# Side-chain swaps in a minibinder against a tetratricopeptide repeat protein

The target was a tetratricopeptide repeat protein from Actinomycetes.

Target sequence: MSTDEPTMADIAAAAQAGRDGRRAEARERLTSLWERLGPDGDPLDRVTVAHFLADLQDDAREELAWDERALAAVADLTDDRAQQEHAGLRVRGFLPSLHLNLADVHRRLGDEPAAREHLAAAEAASGDLPDGDYGDLVRSGLAHVRTALEAGSTDPLPTAP

Starting binder: MSEEEYERFLAAMHILARRMDDRDDWRGKQSFYEILFYIYEKNADELRGKSPDEIIEYLEKIL

Modelled complex:
């Protein structure tokens, strides 16, 4: 009998299935993993599962709910007071993209104040990203959201970098 | 994690993305980094202090 606890390999493979275009399969697998983790599961596992589940939703309100769950789980990652000055890689790797996603989904839902609030949070969280491909991708996403908000658009963002 | 460690991590992830990521959209490309970031953090005790080449080698075995 397999263990009840999801493994890193299970989570990474389910996320990769979504990237490979097997979206319904990935949603089912990540949903099962989320349920097995439960509210006491490893916060890094929970952030990761919820973040990728949000990416797999066709419905913006479901996407928002998963993005909110991911952001809530980040709080558990940052609970260690002694390490606040040197936030762990865990926070630096997810926080800009989580706020970016929340800004975008709120924009598509027509909640411009919430979208602007999360855009500002994403900009603050990404302010020390080093030059390079990853930082460029994050900054490109921020620019896409800002441009769409300035235009008053609730349409999907451009896909090109 | 120090800024130097973070820079080494990103250097390794950049190389892995060039080798293995076939997406041409910005969300897809970003999501590959997020998978690598997750795997790296789950193995941080093993990977702390390693060179970019050593990090790449370790993560390729897992992927």
């Amino acid at each position: 009998m397999s263990t009840d606890e999801p493994t890193m390999a299970d989570i990474a493979a389910a996320a990769q299935a979504g990237r490979d275009g097997r979206r319904a399969e990935a949603r089912e697998r990540l949903t099962s993993l989320w349920e097995r983790l439960g509210p006491d599961g490893d916060p890094l596992d929970r952030v990761t599962v919820a973040h990728f589940l949000a990416d797999l939703q066709d419905d913006a309100r479901e996407e928002l709910a998963w993005d909110e769950r991911a952001l809530a789980a980040v709080a558990d990652l940052t609970d260690d007071r002694a390490q606040q000055e040197h936030a762990g890689l865990r926070v630096r790797g997810f926080l800009p993209s989580l706020h970016l996603n929340l800004a975008d989904v709120h924009r598509r839902l027509g909640d411009e104040p919430a979208a602007r609030e999360h855009l500002a949070a994403a900009e603050a969280a990404s302010g020390d990203l080093p030059d390079g491909d990853y930082g460029d991708l994050v900054r490109s996403g921020l620019a896409h959201v800002r441009t769409a908000l300035e235009a008053g658009s609730t349409d999907p963002l451009p896909t090109a970098p | 994690m120090s800024e130097e460690e973070y820079e080494r991590f990103l250097a390794a992830m950049h190389i892995l993305a060039r080798r293995m990521d076939d997406r041409d959209d910005w969300r897809g490309k970003q999501s590959f980094y997020e998978i690598l970031f997750y795997i790296y953090e789950k193995n941080a005790d093993e990977l702390r202090g390693k060179s970019p080449d050593e990090i790449i080698e370790y993560l390729e075995k897992i992927l």

All structures and binding effects here are computed estimates that experiments would have to confirm.

## D25Q, Q30R and E34Q

When D25Q, Q30R and E34Q entered the starting binder, predicted binding fell sharply. Locally, little looked amiss: in helix 2, Q34 kept the hydrogen bonds to target H51 and S97, while R30 reached target S97 and N101. Farther away, however, binder D21 and S31 lost their polar links to target R19, which may have outweighed the gains. The starting design remained the parent.

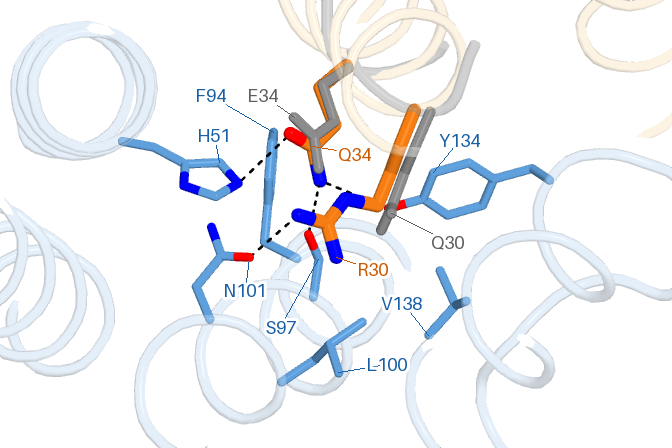
E34Q and Q30R near target H51, S97 and N101, with old side chains gray, new ones orange and target residues blue. Each close-up shows one of several predicted models, with close polar atoms joined by dashes; some don't hold up in repeat predictions, and the text doesn't count them.

## R23E, F32W and E34R

The computed verdict on R23E, F32W and E34R was weaker binding, so none was kept. R34 made a salt bridge with target D55 but gave up the hydrogen bonds to H51 and S97, suggesting that complementary charge alone was insufficient. Binder E23 let go of the target's R19 backbone, while W32 lay against R19 as phenylalanine had.

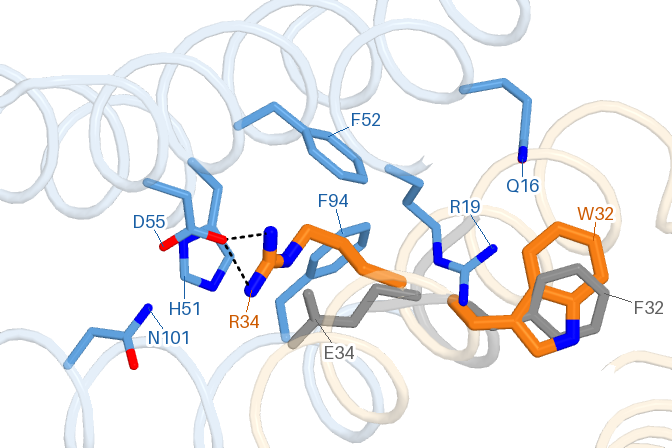
E34R and F32W with target R19, H51, F52 and D55.

## R27S, K29E and K42V

The candidate carrying R27S, K29E and K42V was predicted to bind far less strongly than the parent and was dropped. Serine lost the salt bridge to target D55, valine lost those to target D42 and D45, and the pose shifted. Stripping positive charge from a helix facing acidic residues probably contributed.

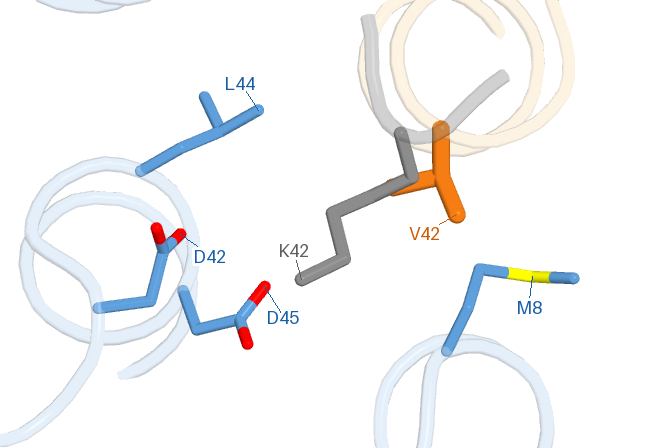
K42V beside target M8, D42, L44 and D45.

## W26D and E41L

As for W26D and E41L, the binder ended up worse in the prediction, and both were discarded. At the start of helix 2, W26 had nestled among target L100, G141, H144 and the C-terminal tail. Aspartate, small and charged, reached only L137. Binder L41 also traded target L89 and R90 for L44, though the missing indole seemed the likelier cost.

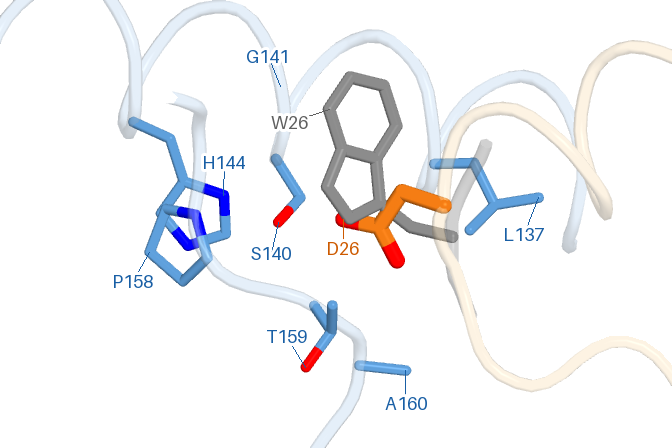
W26D with target L137, G141, H144 and T159.

## H14D and E34D

With H14D and E34D, the binder outperformed the parent in the calculation. In helix 1, D14 hydrogen-bonded to the backbone of target D133 and Y134, despite the nearby negative charge of D133. The shorter D34 kept its bonds to target H51 and S97 without crowding the acidic D55. Either change could explain the gain, and this candidate became the parent.

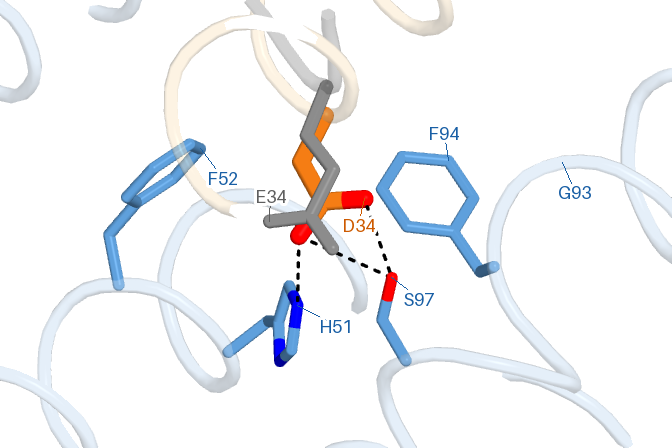
E34D among target H51, F52 and S97.

## Y6E and E41L

Introducing Y6E and E41L lowered predicted binding, leaving the parent in place. Binder Y6 had rested against target L89, R92 and L129, whereas glutamate only grazed L89. Leucine at 41 could not reproduce the side-chain hydrogen bond to the target's R90 backbone. Binder E3 also lost its salt bridge to target R92.

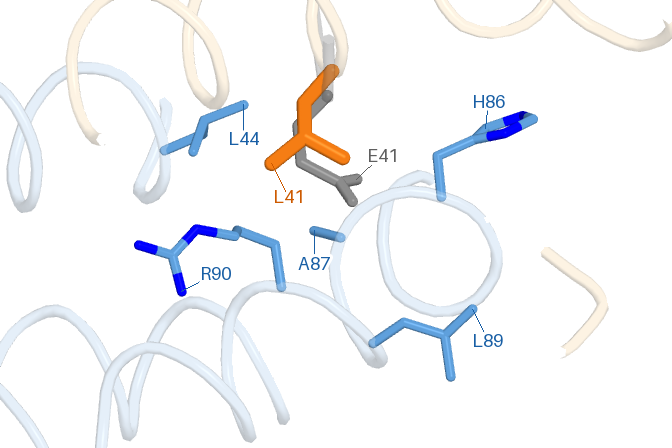
E41L near target L44, L89 and R90.

## L10F and D25S

For L10F and D25S, the modelled verdict was a decline, and neither was retained. F10 added target L129 to its contacts with P130 and Y134. In the loop, S25 made a backbone hydrogen bond with target T159, but neighbouring W26 lost its bonds to P158 and T159, perhaps loosening the grip on the tail.

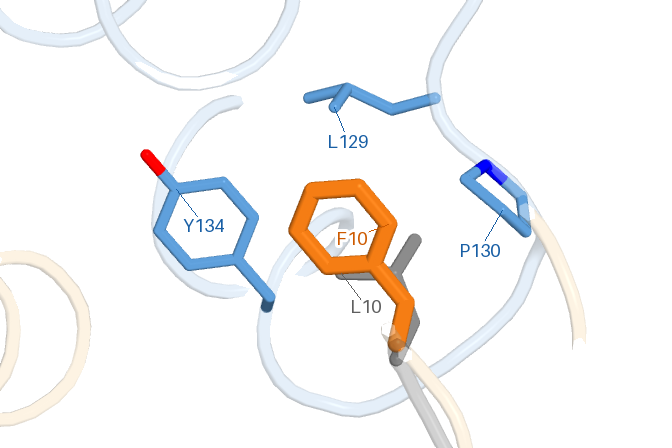
L10F against target L129, P130 and Y134.

## Y6E, F9M and A44E

The Y6E, F9M and A44E candidate was expected to bind more strongly than the parent, and replaced it. The contacts did not explain why. Binder E6 and M9 surrendered the aromatic packing around target L89, and binder E44 made no lasting contact. Evidently that packing was dispensable in this combination.

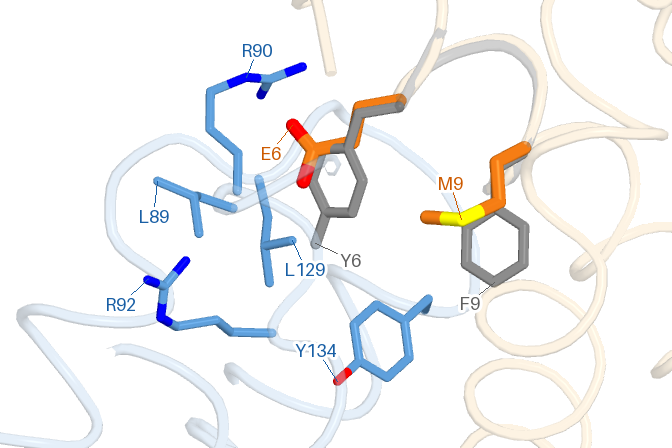
Y6E and F9M near target L89, R92 and L129.

## M1F, E7A and F32H

As for M1F, E7A and F32H, computed binding worsened and the parent stood. F1 found target G88 and R92, but A7 largely withdrew from target P130. H32 stayed against target R19, yet binder D21 lost its salt bridge to that arginine. The new N-terminal packing apparently could not compensate.

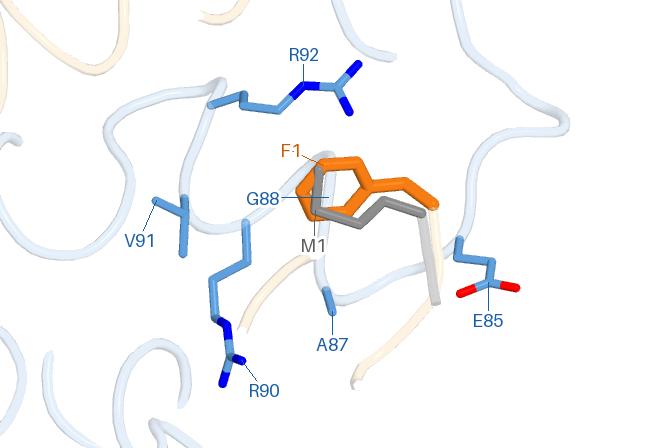
M1F beside target G88, R90 and R92.

## D21L, D25N and D34T

Modelled with D21L, D25N and D34T, the binder underperformed the parent and was set aside. Leucine could not pair with target R19, and threonine, though touching target F94, lost the hydrogen bonds to H51 and S97. N25 stayed on target T159. Exchanging polar partnerships for packing looked a poor trade.

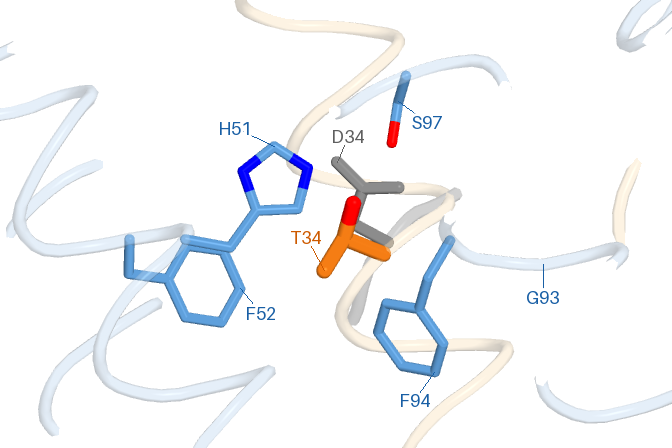
D34T with target H51, F52, F94 and S97.

## D14A, Y38M and E41P

When D14A, Y38M and E41P went in, predicted binding dropped steeply, and all were rejected. No reliable pose emerged, so the explanation rested on chemistry. Alanine lacked the carboxylate that had engaged the target's D133 and Y134 backbone. Methionine lacked the ring and hydroxyl that had met target M8, I11, L44, D45 and T48. Proline removed the salt bridge to target R81 and may have distorted helix 2.

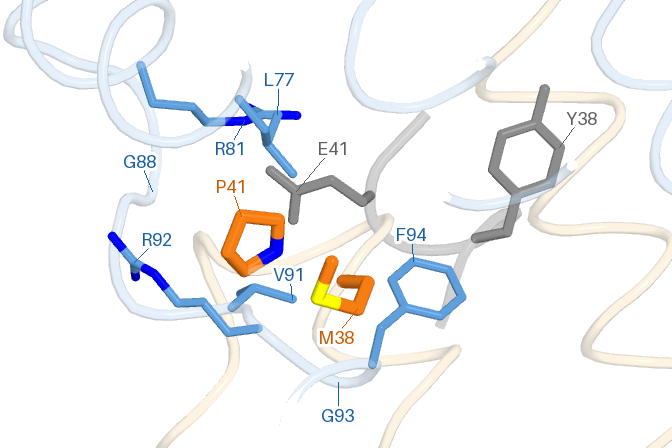
Y38M and E41P, laid onto the parent's pose, with target R81, G93 and F94.

## R27K and I39L

The predicted verdict on R27K and I39L was little change, so the parent stayed. Lysine kept the salt bridge to target D55 but not to E63, and leucine kept target M8 but not A12. Preserving charge and hydrophobicity seemed sufficient.

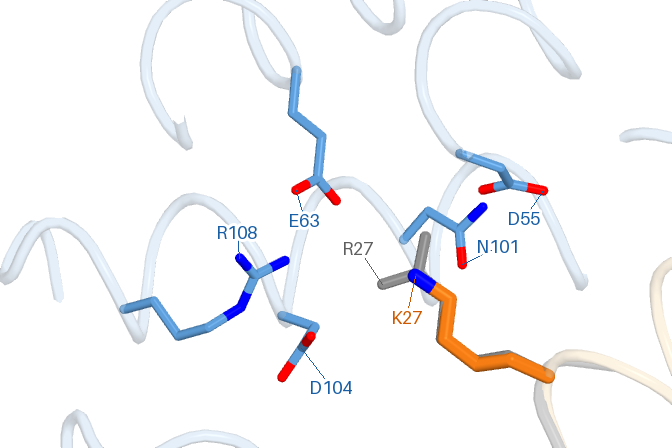
R27K near target D55, E63 and R108.

## L10F and R27K

The candidate with L10F and R27K was computed to bind about as strongly as the parent and was not adopted. K27 again paired with target D55, now also hydrogen-bonding to N101. F10 reached target L129 without evident benefit.

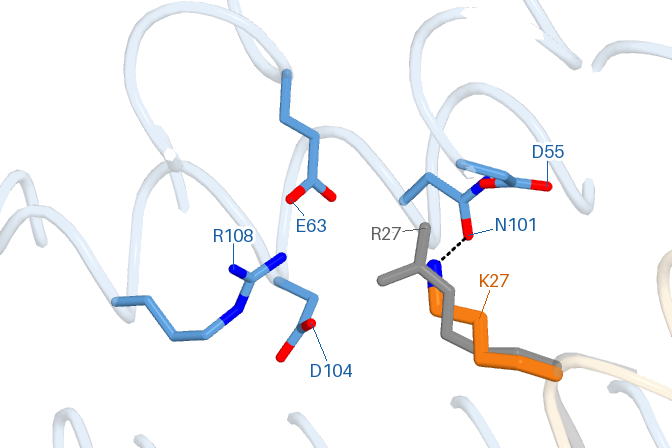
R27K with target D55, E63 and N101.

## L10F and M20Y

As for L10F and M20Y, predicted binding was about as before, and the parent was retained. F10 covered target P130 and Y134 as leucine had, and Y20 stayed clear of the target. Binder R27 lost its bridge to target D55 while binder R23 gained one, possibly compensating.

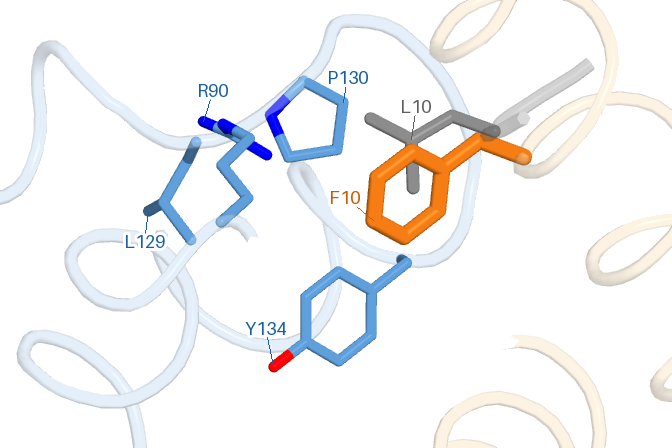
L10F beside target P130 and Y134.

## W26D, Y33H and E41A

Assessed with W26D, Y33H and E41A, the binder fell short of the parent's predicted binding and was discarded. D26 hydrogen-bonded to target S140 but again abandoned the tail. H33 lost target L137, and A41 lost the bridge to target R81. Each swap removed something, so the blame could not be apportioned.

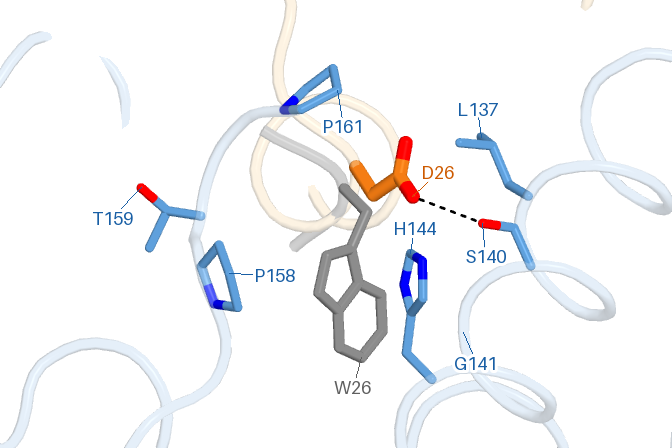
W26D near target L137, S140, T159 and P161.

## F37I and E41L

Once F37I and E41L were introduced, modelled binding declined, and neither was carried forward. I37 exchanged target Y134 for F94. L41 touched target L44, L89 and R90 but forfeited the R81 salt bridge. Broader greasy contact apparently did not replace an aromatic ring and a charge pair.

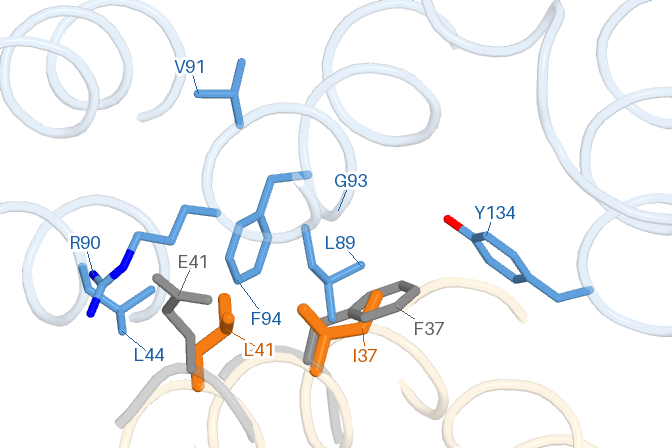
F37I and E41L with target L44, R90, F94 and Y134.

## M1W, Y33V and I39W

The computed verdict on M1W, Y33V and I39W was much weaker binding, and the parent stood. W1 reached target H86 and L89, while the smaller V33 lost target L137. W39 found only isoleucine's partners, target M8 and A12, so its bulk may have strained the fit. Binder D21 also lost its bridge to target R19.

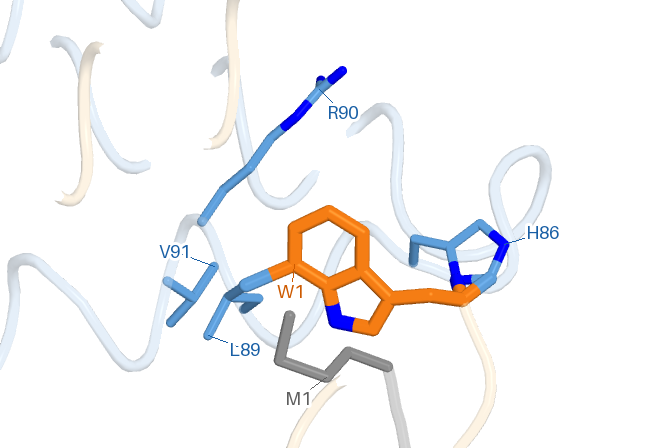
M1W near target H86, L89 and R90.

## M1Y and F32Y

The M1Y and F32Y candidate was predicted to bind far less strongly than the parent and was rejected. Y1 merely brushed target L89, and Y32 still lay on target R19. Elsewhere, binder W26, S31 and E41 lost contacts with target P158, F52 and L44, respectively, but these modest changes did not readily explain so large a fall.

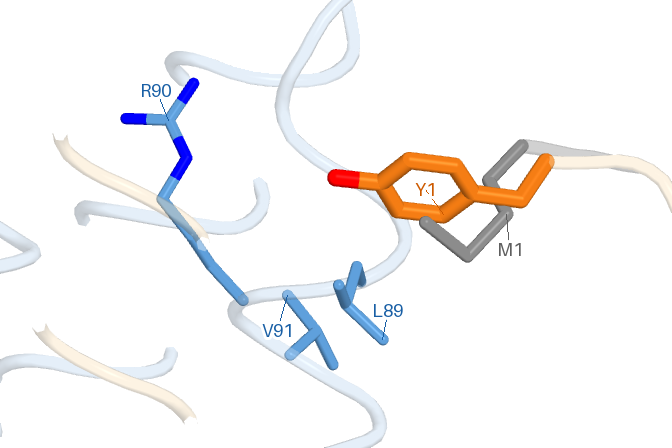
M1Y beside target L89, R90 and V91.

## What the predictions favored

The best design carried Y6E, F9M, H14D, E34D and A44E. It was predicted to bind better than the start, with a confidently modelled interface.

Final binder: MSEEEEERMLAAMDILARRMDDRDDWRGKQSFYDILFYIYEKNEDELRGKSPDEIIEYLEKIL

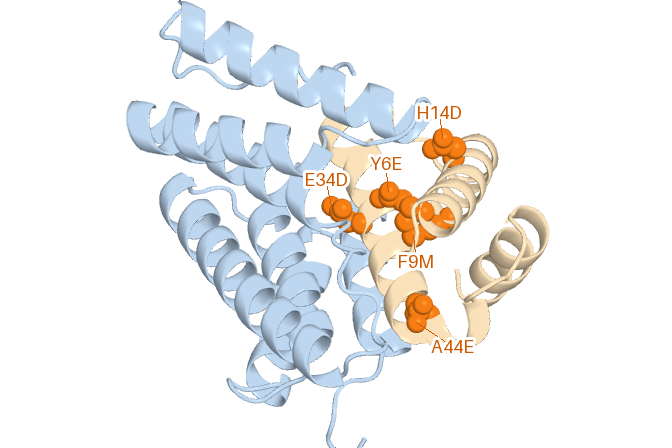
The final complex, with the target pale blue, the binder pale orange and side chains that differ from the start as orange spheres.

Helix 2 carried most of the interface. The predictions favored keeping its aromatics: W26 against the target's tail, Y33 on target Y134 and L137, F37 on target G93 and Y134, and Y38 by target M8, L44 and D45. Aliphatic side chains suited binder position 35, against target A15 and F52, and position 39, against target M8.

Charge needed careful placement. The models favored arginine or lysine at binder 27, facing target D55, and lysine at 42, facing target D42 and D45. They favored acids at binder 21 and 41, opposite target R19 and R81, and aspartates at 14 and 34, hydrogen-bonding to the target's D133 and Y134 backbone and to H51 and S97, respectively.

Candidates fared worse in the predictions when they put aromatics at binder position 1, replaced F32, shrank W26 or Y33, or removed the acid at 21, 34 or 41. Because swaps always came in groups, these remained inferences, but the predictions consistently favored keeping those residues over gaining contacts at the edge.